# Antibody Fv variants against a CSD domain-containing protein

The target is a CSD domain-containing protein from Chloroflexota.

Target sequence (residues carry no prefix): MPYRDTWATCEKCGKQFIFTVEEQRRLNDLGFGVETPSLCPDCLRAEELTPGPHDGVVKWYDPDKGYGFIIQRSGNEIFFHRSGIGVTGPDRLRIKDGARVSYRVAPSGKGPQAVDVVPLEEEEGGPE

Starting Fv (heavy chain H: and light chain L:, each numbered sequentially): VH: QVQLQESGPGLVKPSETLSLTCTVSGFSIGFYMIHWVRQAPGKGLEWLGVIAGFEPPSYNTPFTSRLTISVDTSKNQFSLKLSSVTAADTAVYYCAREDSPSTLHWGQGTLVTVSS VL: EIVLTQSPDFQSVTPKEKVTITCRASQSVGTDLHWYQQKPDQSPKLLIKHATTLESGIPSRFSGSGSGTDFTLTINSLEAEDAATYYCQQGVIGRVTFGQGTKLEIK

Here is the predicted structure of the unmutated complex.
Amino acid sequence: MPYRDTWATCEKCGKQFIFTVEEQRRLNDLGFGVETPSLCPDCLRAEELTPGPHDGVVKWYDPDKGYGFIIQRSGNEIFFHRSGIGVTGPDRLRIKDGARVSYRVAPSGKGPQAVDVVPLEEEEGGPE
Amino acid sequence: QVQLQESGPGLVKPSETLSLTCTVSGFSIGFYMIHWVRQAPGKGLEWLGVIAGFEPPSYNTPFTSRLTISVDTSKNQFSLKLSSVTAADTAVYYCAREDSPSTLHWGQGTLVTVSS
Amino acid sequence: EIVLTQSPDFQSVTPKEKVTITCRASQSVGTDLHWYQQKPDQSPKLLIKHATTLESGIPSRFSGSGSGTDFTLTINSLEAEDAATYYCQQGVIGRVTFGQGTKLEIK
């Protein structure tokens, strides 16, 4: 369906807000899904600071440098270090640019960072 | 929206210390890599160094004895100090955030002139 | 230290012509080679990242090619606003270097 600006109501604060075409395209391009959000932008950003778990998309990860960033649903970015990757062995290779991940948020002296970063199952629509 | 703005004195006397501040908005700076680059009038781009909140700064070799790069996360600011300046240090100074590995998003730059 | 050498240093060009700028690295940088446009009194602006990827918002007349040591920036049909200085840049080992620049002027 074509994207259209849609009114939505925040489940947390009750505020009405607009789910814009621009935001719908951004979420689709990242692979988040384009359902009407349950939280307004302010409440979503506040929720993303809680320990989680949360879903995100790896913006980039450099295995040689040992760190990267995850794009949160809000469009904000959160840092992760390789020590925060929550899988071992071959599954660590799934932590790569564009991967969908689950993570938790931990405080640090330099700001929040993602820990327990695990890949999410990719949606399989094809042959087995 | 990501923005970086350099600021400093504009004019510095020879042998003194040049001090610059990069104030950032639109992101929390604690884990990002920030580069400093300068450009003398009519000349090319010269990389000075880089800092991230999780590693010590790294400096271009000619500057290791004169250059200090630091970060203040409480002020969302990066700083550059270059000691013992000469006319050769006259340049536009840029701060830049690394947006993906090795790519730079530049501030607007600030001119520093070293003159008596 | 990885040295980037651009060619030419300067070119005077007619609008609508195709322009090719080269960047040669002293050792392989893989695809870690980026192109910036700098207009007078402005900061550099990213055009092409990772040798071939066009940055969002950059006109499709710009393209990049190459890998290893030999890279090319192409402007397919030059516009007047493309008069600027162009730089290549690498950061393969965490240390950034730039080419010396290529200045394009309009005839």
């Amino acid at each position: 369906m074509p994207y259209r600006d849609t009114w939505a109501t925040c489940e947390k604060c009750g505020k009405q807000f607009i789910f814009t075409v621009e935001e719908q395209r951004r979420l689709n391009d990242l692979g988040f899904g384009v359902e009407t959000p349950s939280l307004c932008p302010d409440c979503l950003r506040a929720e993303e600071l809680t320990p989680g778990p949360h879903d995100g998309v790896v913006k980039w990860y450099d295995p040689d440098k040992g760190y990267g960033f995850i794009i949160q649903r809000s469009g904000n970015e959160i840092f992760f270090h390789r020590s925060g990757i929550g899988v071992t062995g071959p599954d660590r290779l799934r932590i790569k640019d564009g991967a969908r991940v689950s993570y938790r948020v931990a405080p640090s002296g330099k700001g929040p960072q993602a820990v327990d970063v695990v890949p999410l199952e990719e949606e399989e629509g094809g042959p087995e | 929206q990501v923005q970086l703005q350099e600021s400093g004195p504009g004019l510095v006397k020879p042998s003194e210390t040049l001090s610059l501040t990069c104030t950032v908005s639109g992101f929390s700076i604690g884990f990002y890599m920030i580069h400093w680059v300068r450009q003398a009038p009519g000349k090319g781009l010269e990389w000075l160094g880089v800092i991230a909140g999780f590693e010590p700064p790294s400096y271009n070799t000619p500057f290791t004895s004169r250059l200090t790069i630091s970060v203040d996360t409480s002020k969302n600011q990066f700083s550059l100090k270059l000691s013992s300046v000469t006319a050769a240090d006259t340049a536009v100074y840029y701060c830049a955030r690394e947006d993906s590995p090795s790519t730079l998003h530049w501030g607007q730059g600030t001119l520093v002139t070293v003159s008596s | 230290e990885i040295v980037l050498t651009q060619s030419p240093d300067f070119q005077s060009v007619t609008p609508k012509e195709k322009v090719t700028i080269t960047c040669r690295a002293s050792q392989s940088v893989g695809t870690d080679l980026h192109w910036y446009q700098q207009k007078p009194d402005q900061s550099p602006k990213l055009l092409i990242k990772h040798a071939t990827t066009l940055e969002s918002g950059i006109p499709s007349r710009f393209s990049g090619s190459g890998s290893g040591t030999d890279f090319t920036l192409t402007i397919n049909s030059l516009e007047a606003e493309d008069a600027a200085t162009y730089y290549c840049q690498q950061g393969v080992i965490g240390r950034v270097t730039f080419g010396q620049g290529t200045k394009l002027e309009i005839k």

All structures and outcomes are computed rather than measured, with each effect drawn from a comparison of predicted interfaces.

## CDR-H1 and CDR-H2 on the target's strands

H:Y32D has lower predicted affinity than the starting Fv, which remains the working design. The tyrosine, in CDR-H1, rests against target F69 and hydrogen-bonds to E77. The variant cannot be placed reliably, but aspartate lacks the ring and would bring a negative charge toward E77, so it probably suits neither partner.

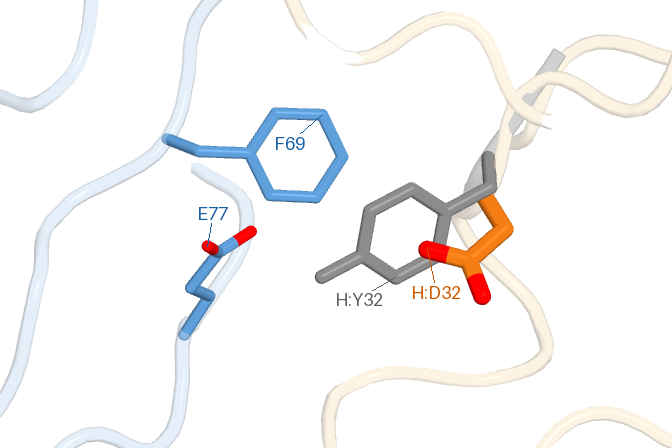
H:Y32D beside target F69 and E77, with the old side chain in gray, the new one in orange and target residues in blue. Throughout, dashed lines are the polar contacts of just the one model drawn; some don't hold up in repeat predictions, and the text doesn't count them.

H:M33A/H:G53P comes out ahead in the prediction and becomes the working design. Contact with target Y67 passes from CDR-H1 to CDR-H2: H:A33 gives up the methionine's packing, and H:P53 lies against the ring instead. The glycine's backbone hydrogen bond to K110 disappears, while H:F31 picks up P112 and H:F54 picks up target H81. Proline may stiffen the loop while offering a nonpolar surface, but neither substitution can be credited alone.

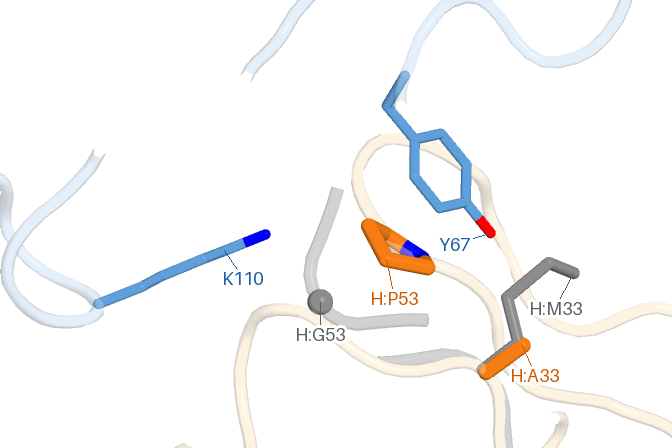
H:M33A/H:G53P near target Y67 and K110, with the old binder laid onto the new pose.

H:F31N leaves predicted binding about the same and is not kept. The CDR-H1 phenylalanine spreads over target F69, F79 and the stretch from K110 to Q113. Asparagine packs only against F79 and K110 but hydrogen-bonds to Q113 and the K110 backbone, and H:P53 now reaches F79. The polar contacts seem to make up for the smaller nonpolar surface.

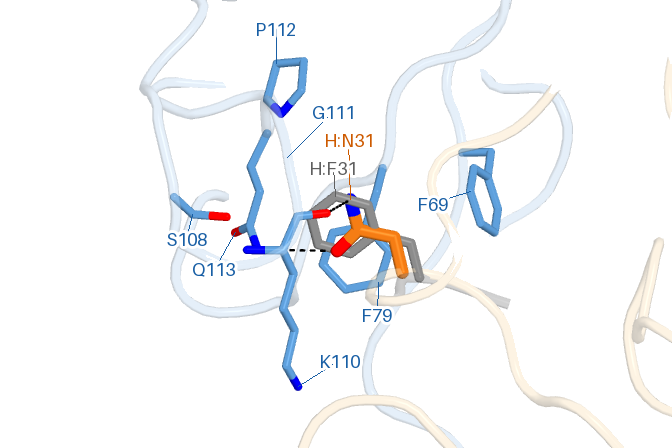
H:F31N among target F69, F79, S108 and K110 through Q113.

H:A52E brings a predicted gain and is carried forward. Alanine at this CDR-H2 position has no lasting contact with the target, whereas glutamate forms a salt bridge with K65 and a hydrogen bond with Y67. Its reach and charge appear well matched to a lysine amine and a tyrosine hydroxyl lying close together. Nearby, H:G30 gains a backbone hydrogen bond to K110, and H:F54 trades target H81 for K110.

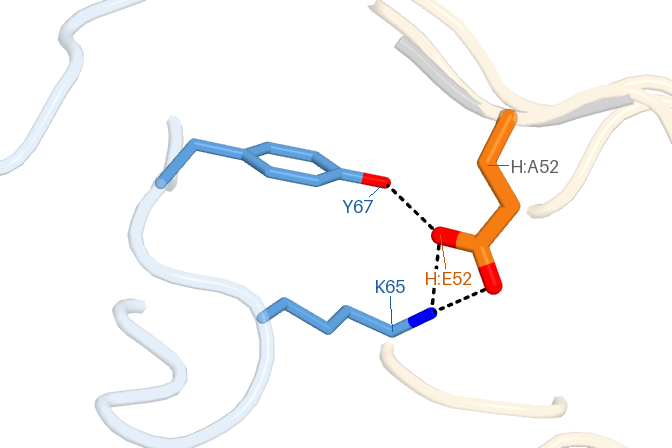
H:A52E with target K65 and Y67.

H:Y32I/H:A33P scores below the working design. Isoleucine still touches target F69 but cannot make the tyrosine's hydrogen bond to E77, and proline settles against Y67. The surroundings shift too: H:G30 loses its bond to K110 and H:F31 leaves F69 and G111. New contacts, including a salt bridge from H:R97 to E77 and a hydrogen bond from H:S28 to the P112 backbone, do not compensate. The missing hydroxyl, a CDR-H1 reshaped by proline, or both could be responsible.

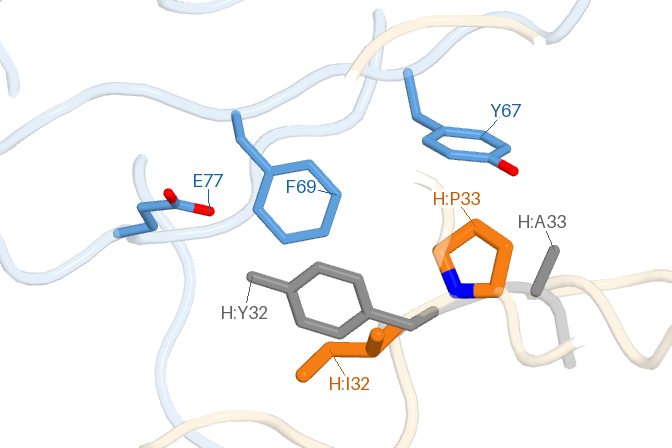
H:Y32I/H:A33P with target Y67, F69 and E77.

## Around target W60 and K110

With H:S28D/H:P101Y, predicted binding is sharply reduced. In the working design, H:S28 in CDR-H1 only grazes target K110, while H:P101 in CDR-H3 sits against W60. The variant has no dependable pose from which to read new contacts. A proline ring fits compactly against tryptophan and also constrains its own loop, so its removal is a plausible cause, although the aspartate may contribute.

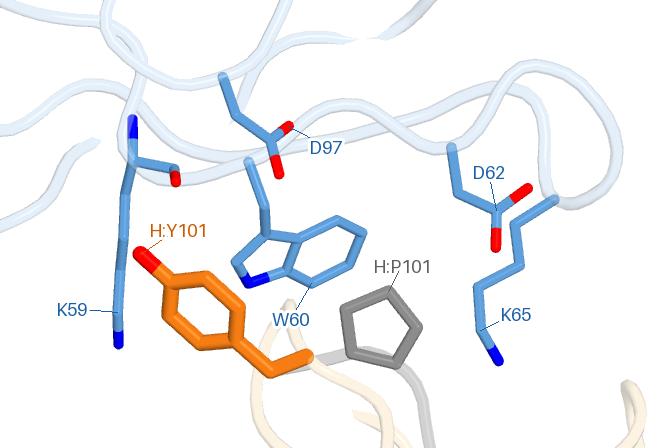
H:P101Y laid onto the earlier design's pose, near target K59, W60, D62 and K65.

H:G30D scores about level with the working design, so glycine stays. Aspartate at this CDR-H1 position leans on target K110 in place of the glycine's backbone hydrogen bond. H:S28 gains a hydrogen bond to the K110 backbone, and H:F31 loses P112. No salt bridge appears in the model: placing an acid beside a lysine does not guarantee a useful charge pair.

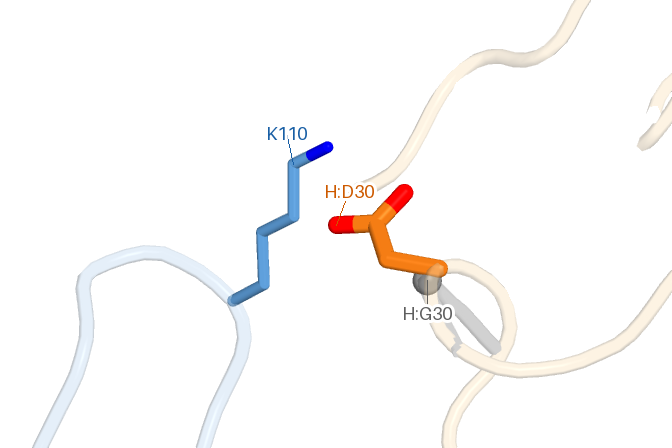
H:G30D next to target K110.

H:G30V/H:S100R produces a large predicted loss. Valine replaces the backbone hydrogen bond to target K110 with packing, and arginine in CDR-H3 lies against W60 as the serine does in the working design. H:D99 loses its backbone hydrogen bond to K59, and extra packing by H:F31 on Q113 and H:P53 on F79 does not offset the damage. A positive charge near K59 may be unfavorable, and branched valine may strain a backbone suited to glycine; this pair does not separate the two.

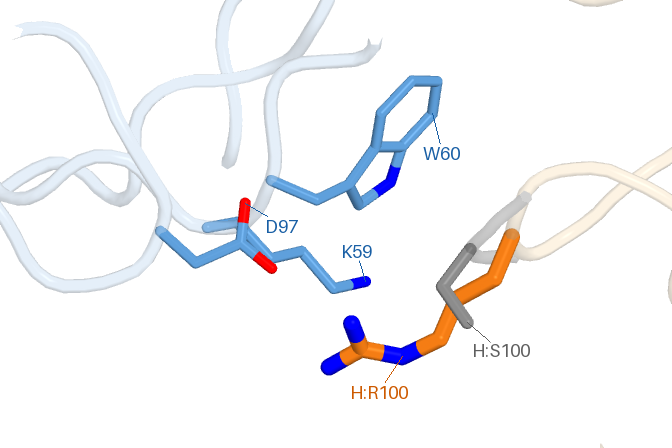
H:S100R with target K59, W60 and D97.

## The target surface from K59 to Y67

Predicted affinity is much lower with H:E52Y. Tyrosine makes contact with target K65, but both the salt bridge to that lysine and the hydrogen bond to Y67 are gone. A bulky neutral ring seems a poor substitute for a carboxylate here, even though it carries a hydroxyl.

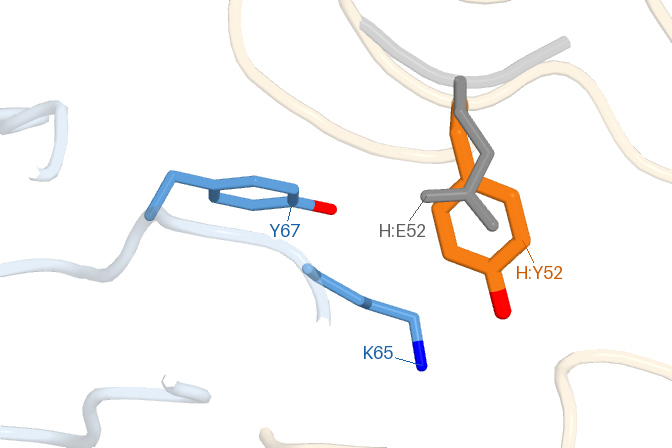
H:E52Y beside target K65 and Y67.

H:P101W falls far behind in the prediction. The proline's packing against target W60 gives way to a complex too uncertain to interpret. Because this substitution comes alone, it shows that H:101 is sensitive in its own right and supports the suspicion about H:P101Y. A large aromatic may not fit, or CDR-H3 may need proline to hold its shape.

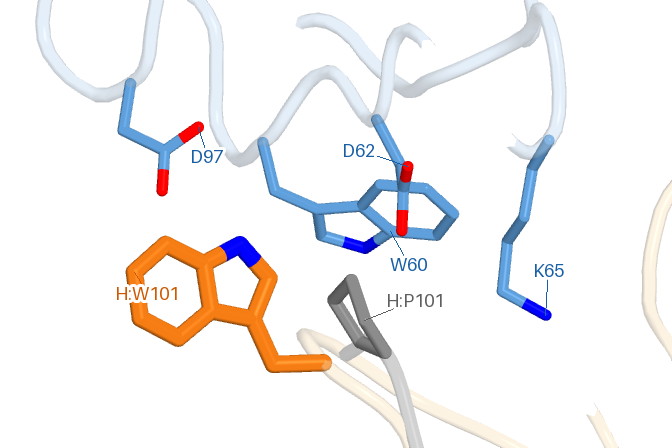
H:P101W laid onto the earlier design's pose, with target W60, D62, K65 and D97.

H:E52F/H:D99G scores far below the working design. It removes the glutamate that engages target K65 and Y67, along with the CDR-H3 aspartate that makes backbone hydrogen bonds to K59 and W60. No trustworthy pose emerges. The result with H:E52Y suggests that phenylalanine could account for much of the loss, though glycine may also loosen CDR-H3.

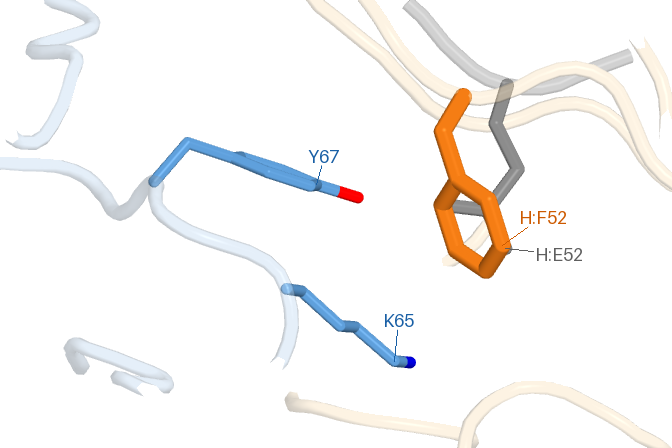
H:E52F with target K65 and Y67.

## The heavy-chain loops near target F79, E77 and K65

H:F31N, now tested with H:E52 present, again leaves predicted affinity essentially unchanged, and phenylalanine is retained. Asparagine keeps contact with target F79 and hydrogen-bonds to the K110 backbone, giving up the ring's wider packing, including F69, G111 and P112. H:F54 moves from K110 to target H81. The same outcome in both backgrounds suggests that this position can use either broad packing or a well-placed amide.

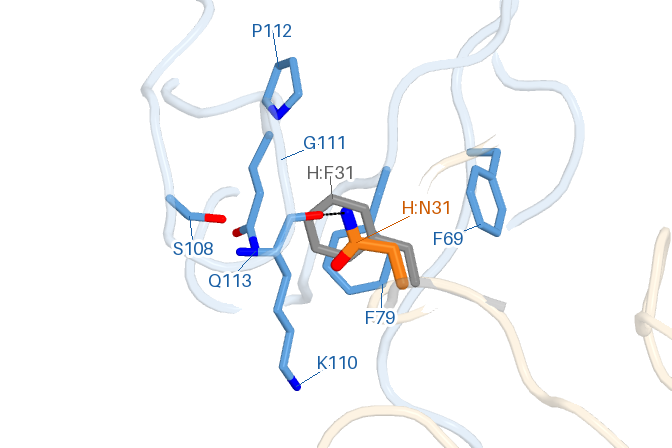
H:F31N with target F69, F79 and the K110 to Q113 segment.

H:R97L/H:S100A reduces predicted binding. Leucine removes a positive charge close to target K59 but makes no stable contact of its own, and alanine only brushes W60, where serine packs against it. CDR-H1 shifts as well: H:F27 meets target L49, N76 and P112, while H:G30 loses its bond to K110 and H:F31 loses G111 and P112. Any relief from charge repulsion is apparently outweighed, perhaps by the weaker W60 contact or by a structural role for the arginine.

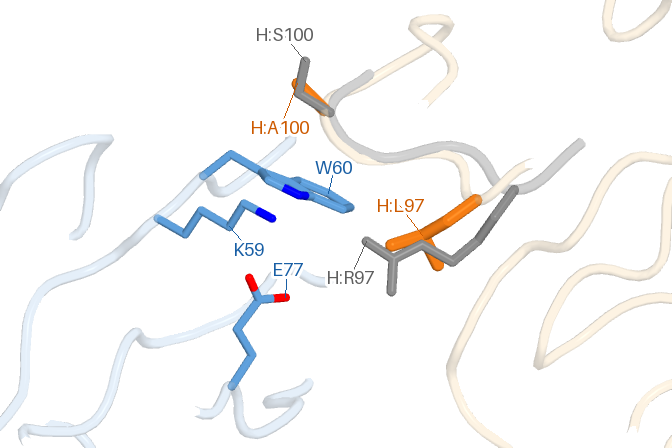
H:R97L/H:S100A near target K59, W60 and E77.

H:E52G comes out behind in the prediction. Glycine has no side chain to reach target K65 or Y67. Other residues find new partners, with H:F54 against Y67, a backbone hydrogen bond from H:P53 to K110 and a salt bridge from H:R97 to E77, yet these do not replace the glutamate. The loss is smaller than with tyrosine, which suggests that removing the carboxylate has one cost and adding bulk has another.

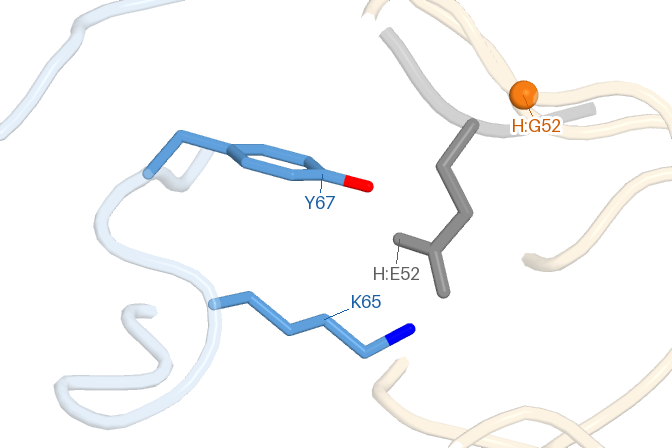
H:E52G beside target K65 and Y67.

## CDR-H3 and the flanks of CDR-H1

Predicted affinity is higher with H:S28I, which joins the working design. Serine makes only glancing contact with target K110, and isoleucine lightly touches both K110 and P112. A larger nonpolar side chain may cover a little more of the proline and the lysine's hydrocarbon stem, but contacts this light explain the gain only in part.

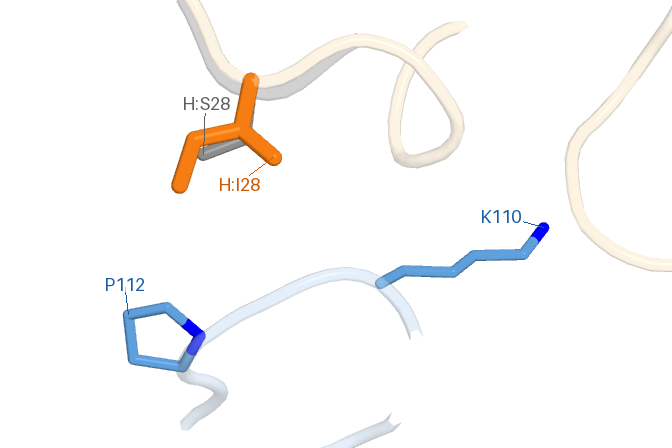
H:S28I with target K110 and P112.

H:E52G/H:P101Y gives a steep predicted loss. The glutamate serving target K65 and Y67 and the proline on W60 are both removed, and the binder's placement becomes uncertain. The drop is greater than that seen earlier for H:E52G alone, which again points to a large aromatic at H:101 as a liability.

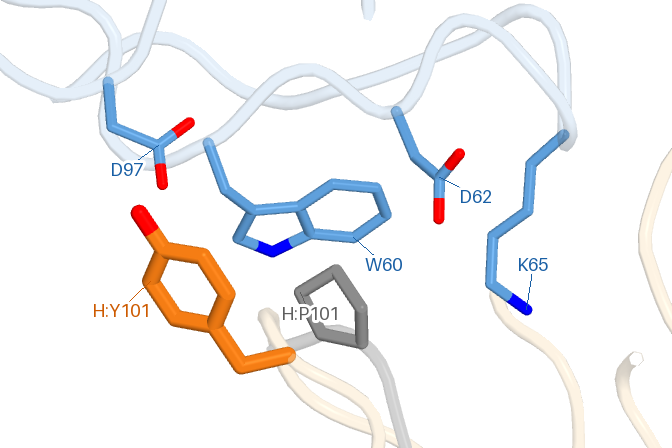
H:P101Y laid onto the earlier design's pose, beside target W60, D62, K65 and D97.

H:I34L/H:T103A improves predicted binding, and both substitutions are kept. Neither H:34 in CDR-H1 nor H:103 in CDR-H3 holds a contact with the target, before or after. The visible change is that H:P101 now reaches D62 as well as W60. The effect is probably indirect, through the way the loops sit, and cannot be assigned to either substitution.

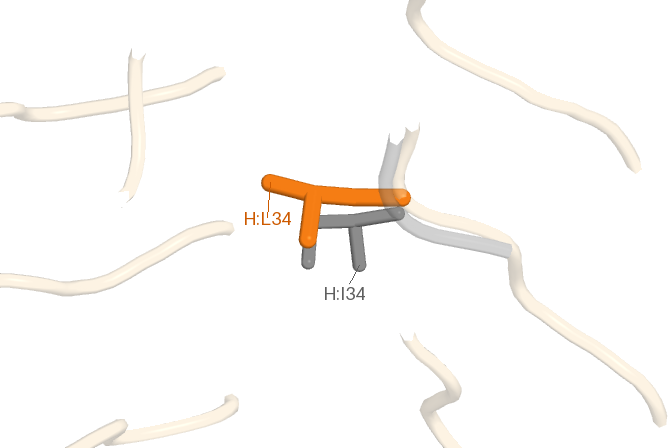
H:I34L, with no target residue close enough to be drawn.

## The whole interface

The best design overall carries H:S28I/H:M33A/H:I34L/H:A52E/H:G53P/H:T103A. Its predicted affinity is far higher than that of the starting Fv, and its interface is modelled with confidence.

Final Fv: VH: QVQLQESGPGLVKPSETLSLTCTVSGFIIGFYALHWVRQAPGKGLEWLGVIEPFEPPSYNTPFTSRLTISVDTSKNQFSLKLSSVTAADTAVYYCAREDSPSALHWGQGTLVTVSS VL: EIVLTQSPDFQSVTPKEKVTITCRASQSVGTDLHWYQQKPDQSPKLLIKHATTLESGIPSRFSGSGSGTDFTLTINSLEAEDAATYYCQQGVIGRVTFGQGTKLEIK

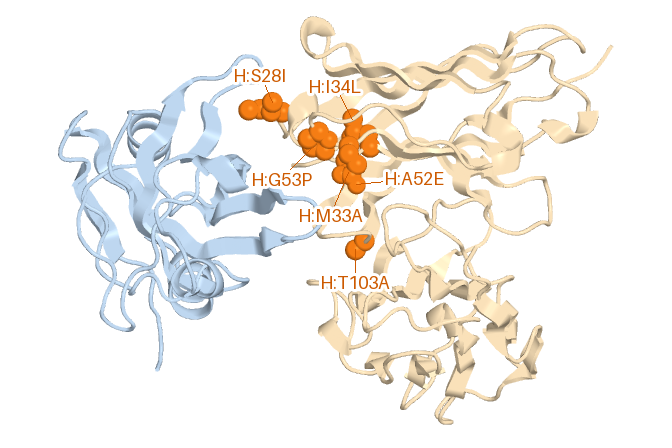
The final complex, with the target in pale blue, the binder in pale orange and side chains that differ from the start as orange spheres.

The predictions favor a binder whose heavy-chain loops cover the target's aromatic strand residues, W60, Y67, F69 and F79, and pair with the charged residues around them. The clearest preferences are glutamate at H:52, which bonds to Y67 and shares K65 with H:E98, and compact proline at H:101 against W60 and D62. At H:32 they favor tyrosine, with a ring for F69 and a hydroxyl for E77. H:P53 covers Y67, H:F54 covers F79 and K110, and H:D99 makes backbone hydrogen bonds to K59 and W60, although no variant isolates these residues or tests H:E98.

There is more freedom near K110. H:31 accepts phenylalanine or asparagine, H:30 accepts glycine or aspartate, and H:28 does better in the prediction with nonpolar isoleucine than with serine. Positions without direct contact also deserve attention, as the H:L34 and H:A103 pair shows.

The predictions disfavor large aromatics at H:52 or H:101, loss of the H:52 carboxylate, and aspartate at H:32. Arginine at H:100 and leucine at H:97 warrant caution, though each is tested only with a second substitution. New contacts elsewhere are not enough by themselves: the favored designs preserve the polar bonds to K65, Y67 and E77 together with the close fit on W60.